Q: The target is a bacterial TonB C-terminal domain-containing protein, with this sequence: MLRHPDIQYFVLLKRVFKTTFDPIGALRAAFTNNQITRGSVETVLGVTLDAKGNLAELFVFKSSGISEYDQETLRTIRASAPFSTPPQKLLDAEGVIRMSWTFTVYL

The starting nanobody, numbered sequentially along its chain, is: QVQLVESGGGSVQAGGSLRLSCAASGSISSINIMGWYRQAPGKQRELVAAINIEGNTNYADFVKGRFTISRDNAKNTVYLQMNSLKPEDTAVYYCKALKLSSGREPSVYGYWGQGTQVTVSS

Predicted structure:
Amino acid sequence: MLRHPDIQYFVLLKRVFKTTFDPIGALRAAFTNNQITRGSVETVLGVTLDAKGNLAELFVFKSSGISEYDQETLRTIRASAPFSTPPQKLLDAEGVIRMSWTFTVYL
Amino acid sequence: QVQLVESGGGSVQAGGSLRLSCAASGSISSINIMGWYRQAPGKQRELVAAINIEGNTNYADFVKGRFTISRDNAKNTVYLQMNSLKPEDTAVYYCKALKLSSGREPSVYGYWGQGTQVTVSS
């Protein structure tokens, strides 16, 4: 399964996000206000890093519909920056790595 | 390949308005983000506004309240309504699209338009 250093880079990023992400605190108000109506909450983010591991772009690709949860996913990315230097072969012609990251909590 | 064509730039006096448009063509399935960046002489290119396919918007702090981004998914076109323009808004405005890849590793591809000049005089 894991054959190359490039896969290890994404594993490293996932570990940083998992350590930083606090979904229960972010969802407390939504639970209190009966805003959660489904079995899971999910946000998809676009994350762009430069060649040195600095955060260059951050976008919401798919909102969870819960503003506090979306904001916590964005906070997680920002608080995790700067990241480890990306392997050069992951960089595109602009010298950046563009990723999508999915943050899902099952309820 | 995605091609992006901007229109609607030009010259206005301070306090004026302009509406920019950007149409996407080519392999346009899976475009999620469309938006605008700008670059003034001697400055770095900076985000102005972006909108995802669901209609969720992201504005730079300096333009919130004056500019409105909107999107017509059927036409694959994004618009930037620019009100209360200031001389410091003078820049080349670039359309940008982010396309999601369904490849082995999740990746995102970025595409740029050629830019359209906006000039705001006092």
């Amino acid at each position: 399964m894991l054959r190359h250093p490039d896969i290890q880079y994404f594993v490293l990023l996932k570990r940083v996000f998992k350590t930083t992400f606090d979904p229960i605190g972010a969802l407390r108000a939504a639970f209190t206000n009966n805003q959660i109506t489904r079995g899971s909450v999910e946000t998809v983010l676009g994350v762009t890093l430069d060649a040195k591991g600095n955060l260059a772009e951050l976008f919401v690709f798919k909102s969870s519909g819960i503003s506090e949860y979306d904001q916590e996913t964005l906070r997680t990315i920002r608080a995790s920056a700067p990241f480890s230097t990306p392997p050069q072969k992951l960089l595109d012609a602009e010298g950046v790595i563009r990723m999508s990251w999915t943050f899902t909590v099952y309820l | 390949q995605v091609q992006l064509v901007e229109s609607g730039g030009g010259s206005v006096q301070a306090g004026g308005s302009l509406r920019l448009s950007c149409a996407a063509s080519g392999s346009i399935s899976s475009i999620n983000i469309m938006g605008w960046y700008r670059q003034a002489p001697g400055k770095q290119r900076e985000l102005v506004a972006a909108i995802n396919i669901e209609g969720n918007t992201n504005y730079a702090d300096f333009v919130k309240g004056r500019f409105t981004i909107s999107r017509d998914n059927a036409k694959n076109t994004v618009y930037l309504q620019m009100n209360s323009l200031k001389p410091e808004d003078t820049a080349v405005y670039y359309c940008k699209a982010l396309k999601l890849s369904s490849g082995r590793e999740p990746s995102v591809y970025g595409y740029w338009g050629q830019g359209t000049q906006v000039t705001v005089s006092s």

A: All structures and effects here come from computation, with no experimental measurement.

Q: The nanobody's E54, in CDR2, lies against the target's K62 and hydrogen-bonds to the backbone of S63. What does E54→D do?

A: Predicted affinity decreases sharply, and no reliable binding mode emerges. Aspartate keeps the charge but is one carbon shorter, so it may not reach S63.

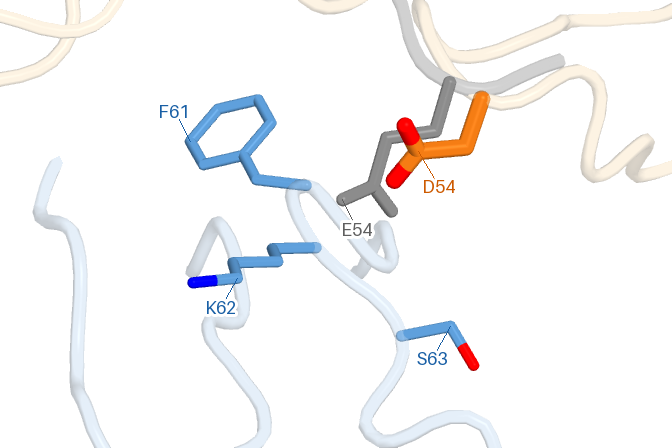
E54→D near target K62 and S63, with the old side chain gray, the new one orange and target residues blue. Here and below, any dashes link polar atoms that lie close in one sampled model; some don't hold up in repeat predictions, and the text doesn't count them.

Q: In CDR1, N32 rests on the target's F61 and hydrogen-bonds to its backbone. What about N32→V?

A: This variant is a much poorer predicted binder, with no dependable placement. Valine's side chain cannot form hydrogen bonds, which probably matters here.

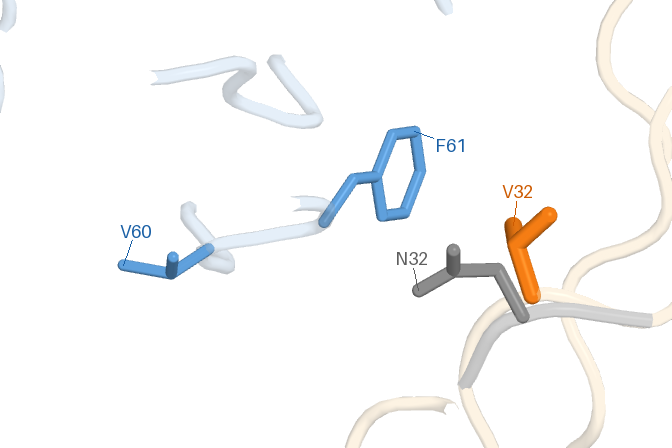
N32→V overlaid on the baseline pose, near target V60 and F61.

Q: G110 in CDR3 only grazes the target's R98. How does G110→Q fare?

A: It is predicted to bind far worse, and its position is uncertain. The faint original contact explains little; the loop may need glycine's flexibility or small size.

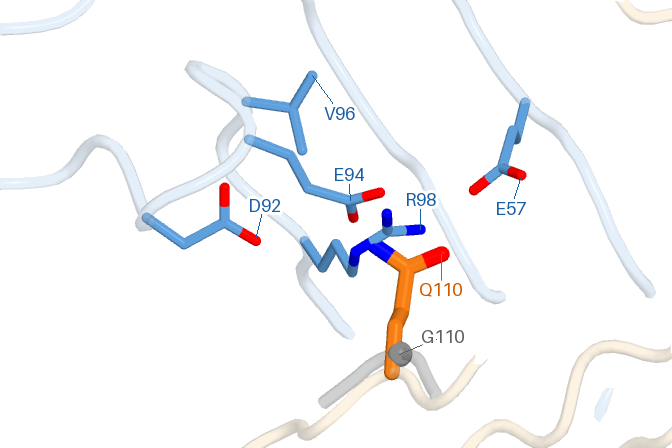
G110→Q overlaid on the baseline pose, near target E57, E94 and R98.

Q: N56 in CDR2 just brushes the target's S63. What happens with N56→Y?

A: The mutation is predicted to be strongly deleterious. No convincing complex forms in the model, perhaps because the ring is too bulky.

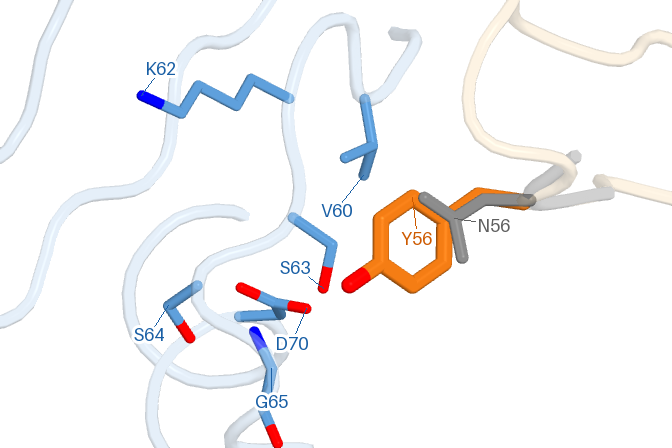
N56→Y overlaid on the baseline pose, near target V60 and S63.

Q: K96 in CDR3 forms a salt bridge with the target's E57, but also sits near the like-charged R98. And K96→N?

A: Predicted affinity decreases greatly, leaving no trustworthy pose. The salt bridge seems to be worth more than any relief from repulsion.

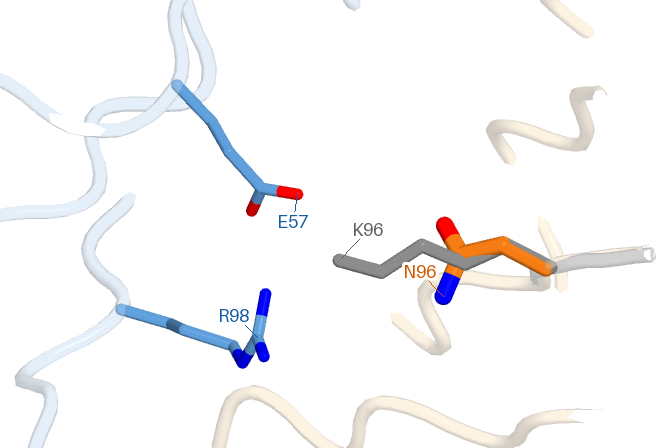
K96→N overlaid on the baseline pose, near target E57 and R98.

Q: S107 in CDR3 makes marginal contact with the target's R98. What follows from S107→R?

A: The variant is predicted to bind better and becomes the baseline. The arginine has no persistent partner on the target, so contacts do not explain the gain.

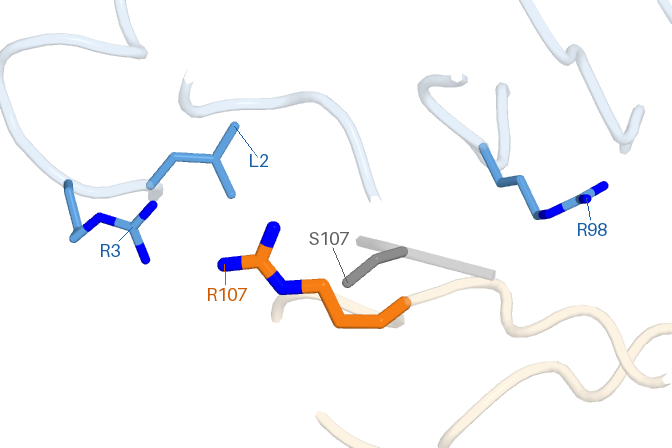
S107→R with target L2, R3 and R98.

Q: L100, also in CDR3, leans on the target's F61. What does L100→F give?

A: A far poorer predicted binder, with no settled position. Phenylalanine is still hydrophobic, but its rigid ring may not fit where leucine does.

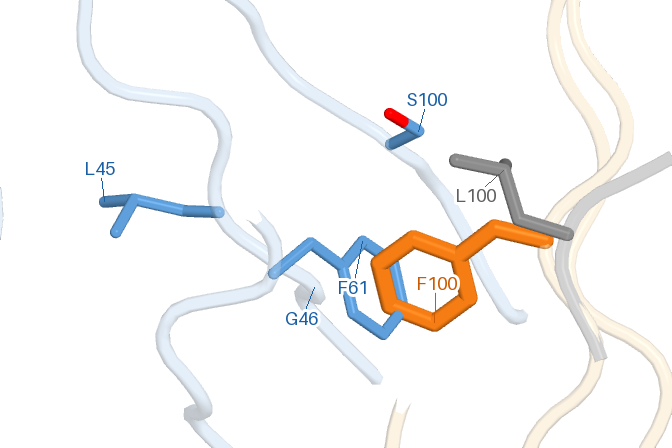
L100→F overlaid on the baseline pose, near target F61 and S100.

Q: N52 in CDR2 hydrogen-bonds to the backbone of the target's V60. How about N52→S?

A: Predicted affinity decreases steeply. Serine only skims V60 and F61, apparently too short to keep the bond. The nanobody's N32 also loses its hydrogen bond to F61, and I33 its contact with F59. Its P106 and R107 now meet the target's F10, and P106 forms a backbone hydrogen bond with S100, but these gains do not seem to compensate.

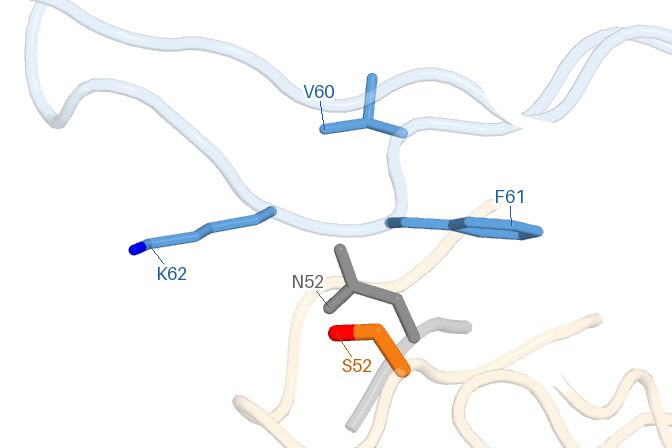
N52→S with target V60, F61 and K62.

Q: Back at N32, with its packing and backbone bond to the target's F61, what does N32→W do?

A: It is predicted to bind much worse, without a credible pose. Since both valine and tryptophan fall short, the position probably needs a compact hydrogen-bonding group.

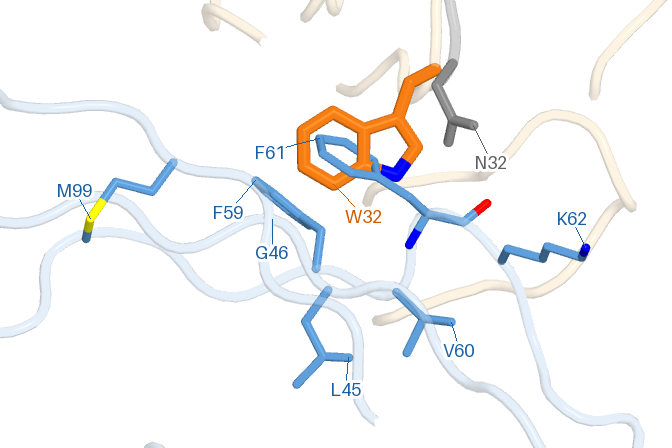
N32→W overlaid on the baseline pose, near target F59, V60 and F61.

Q: N56 still lightly touches the target's S63. What about N56→L?

A: Predicted affinity increases, and the mutation joins S107→R in the baseline. Leucine settles against the target's V60, likely adding hydrophobic contact without tyrosine's bulk.

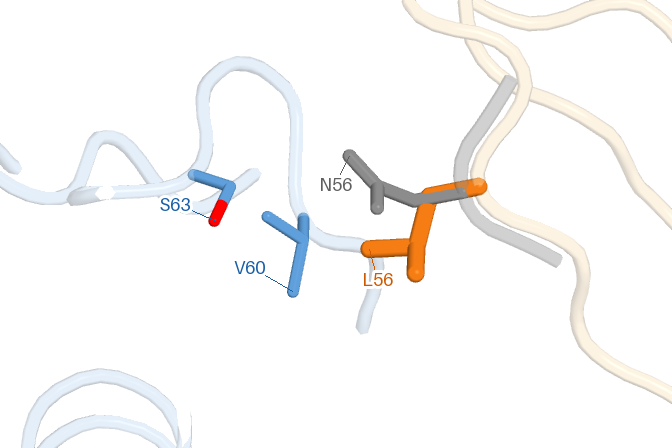
N56→L with target V60 and S63.

Q: A50 in CDR2 sits against the target's F59. How does A50→W compare?

A: It is predicted to be about neutral, so the baseline keeps alanine. Tryptophan reaches both F59 and V60, while the nanobody's framework residue L47 loses contact with F59. The gain and loss may cancel.

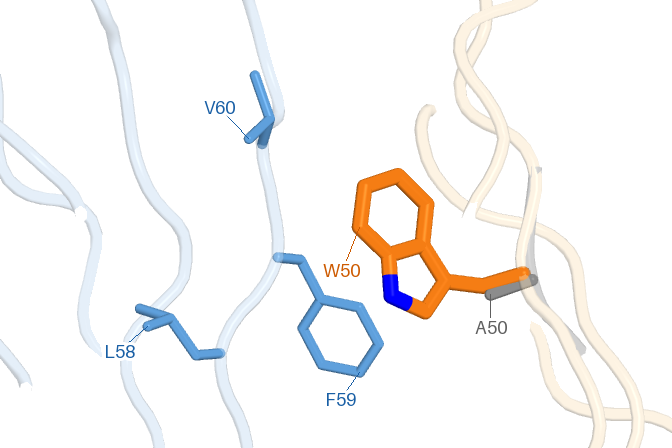
A50→W with target L58, F59 and V60.

Q: L98 in the nanobody's CDR3 contacts the target's F59, F61 and R98. What of L98→I?

A: Predicted affinity is essentially unchanged, and leucine stays. Isoleucine holds both phenylalanines but loses R98, suggesting that the aromatic contacts matter more.

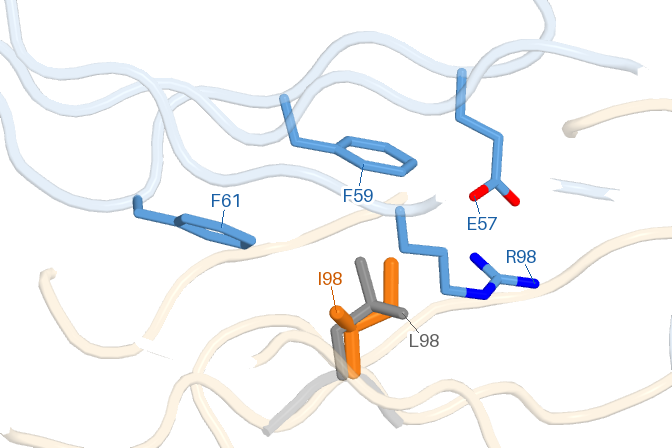
L98→I with target F59, F61 and R98.

Q: Returning to L100, which rests on the target's F61, what does L100→R do?

A: That is predicted to be highly deleterious. The nanobody shifts, arginine finds no lasting contact, and N32 loses its bond to the target's F61 backbone. A long, charged side chain seems a poor substitute for leucine's packing.

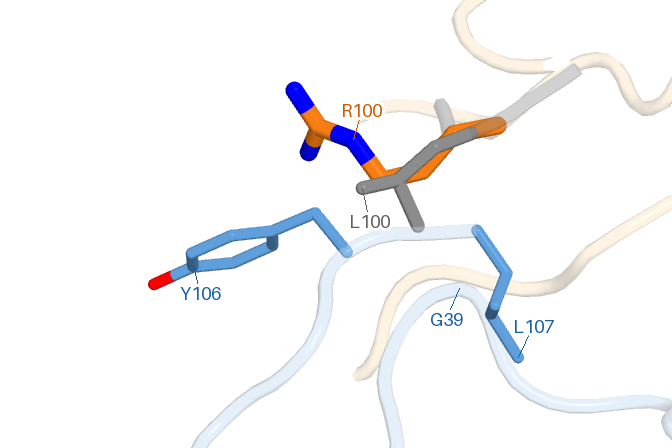
L100→R, with the old binder overlaid on the new pose, near target G39, Y106 and L107.

Q: The nanobody's L56 lies against the target's V60. What happens with L56→F?

A: The variant is predicted to bind far worse. The pose moves, and phenylalanine keeps no stable contact with the target. As with tyrosine, an aromatic ring may be too large here.

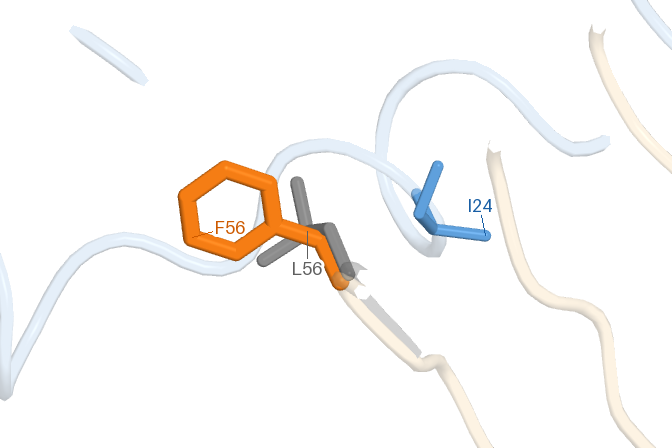
L56→F, with the old binder overlaid on the new pose, near target I24.

Q: And L100→Y, again replacing the leucine beside the target's F61?

A: Predicted affinity decreases greatly. Tyrosine still touches F61 and adds the target's S100, so the contacts alone do not account for the drop. Taken with phenylalanine and arginine, it suggests that side chains larger than leucine fit poorly.

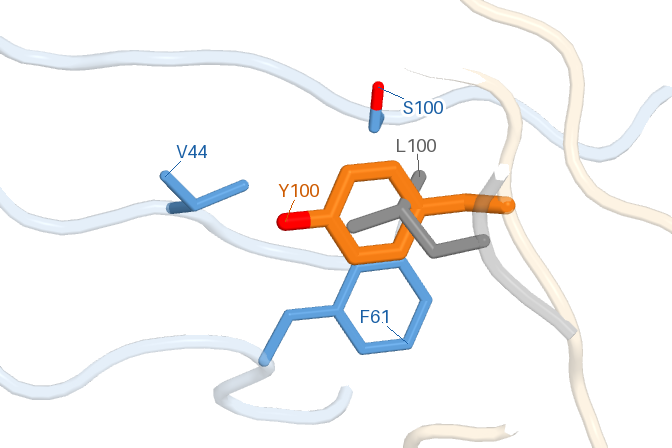
L100→Y with target V44, F61 and S100.

Q: What does L56→D do, in place of the leucine touching the target's V60?

A: It gives a much poorer predicted binder whose placement is unresolved. Aspartate is close to leucine in size, but burying its charge against valine is probably costly.

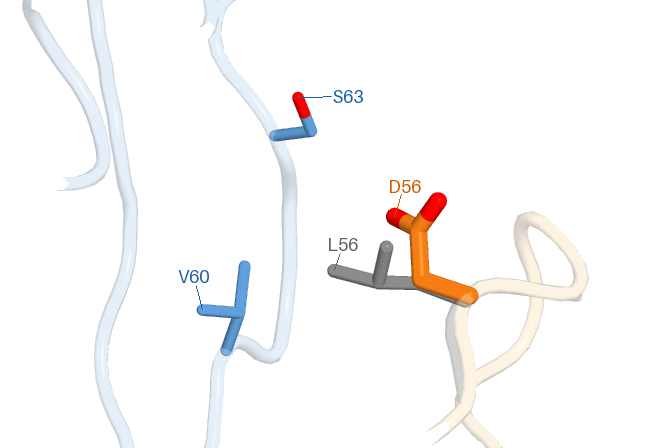
L56→D overlaid on the baseline pose, near target V60 and S63.

Q: I33 in CDR1 touches both F59 and F61 of the target. How does I33→E fare?

A: It is predicted to bind much worse, with no well-defined complex. A carboxylate likely suits the two hydrophobic rings poorly.

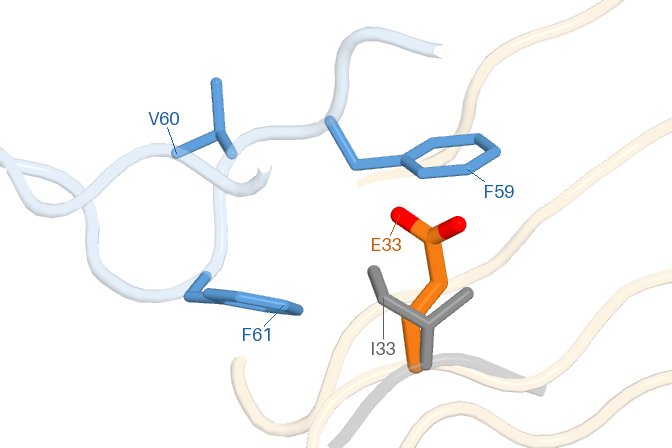
I33→E overlaid on the baseline pose, near target F59, V60 and F61.

Q: E54 contacts the target's K62 and bonds to the S63 backbone. What about E54→I?

A: Predicted affinity decreases sharply, and the model offers no reliable pose. Isoleucine lacks the hydrogen-bonding group and aspartate lacks the length, so both features of glutamate appear to count.

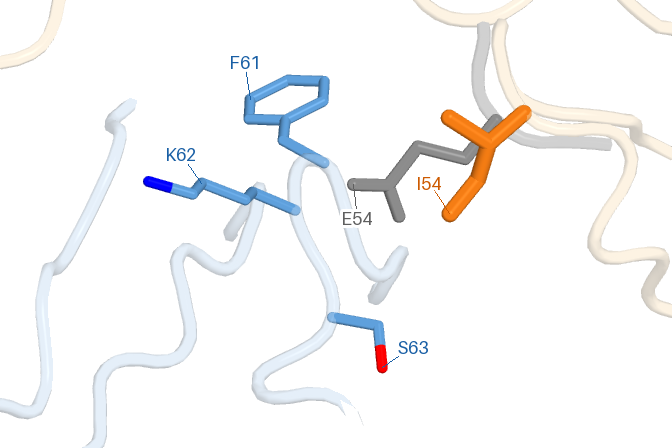
E54→I overlaid on the baseline pose, near target K62 and S63.

Q: Which design comes out best overall?

A: The one carrying N56→L/S107→R. It is predicted to bind far better than the starting nanobody, and its interface is modelled with confidence. Its sequence is: QVQLVESGGGSVQAGGSLRLSCAASGSISSINIMGWYRQAPGKQRELVAAINIEGLTNYADFVKGRFTISRDNAKNTVYLQMNSLKPEDTAVYYCKALKLSSGREPRVYGYWGQGTQVTVSS

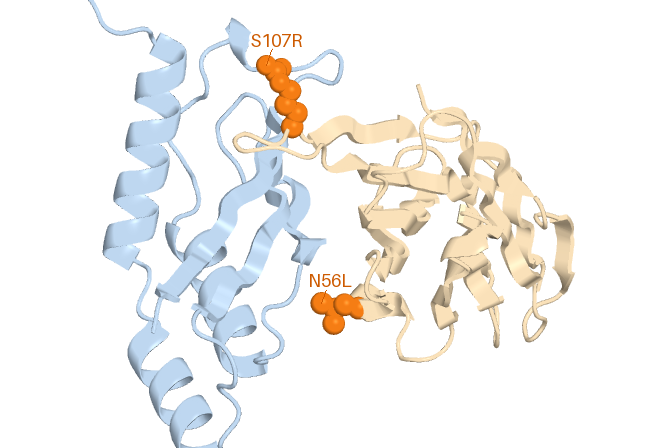
The final complex, with the target pale blue, the nanobody pale orange and the side chains that differ from the start as orange spheres.

Q: What does this target want from a binder?

A: The predictions favor hydrophobic cover over the target's F59, V60 and F61, supplied by the nanobody's I33, L47, A50, L56, L98, L100 and V108. Leucine does best among the residues tried at 56 and 100, whereas 50 tolerates tryptophan and 98 tolerates isoleucine.

They also favor polar side chains that reach the target's backbone: N32 to F61, N52 to V60 and E54 to S63. The nanobody's K96 pairs with the target's E57, and the framework's Y37 and W112, never varied here, hydrogen-bond to E57 and E94. Arginine is preferred to serine at 107, for reasons the contacts leave open.

The changes to avoid, by these predictions, are aromatic rings at 56 or 100, the charges tried at 33, 56 and 100, shortening or replacing the backbone-binding side chains, removing the K96 salt bridge, and exchanging G110 for glutamine.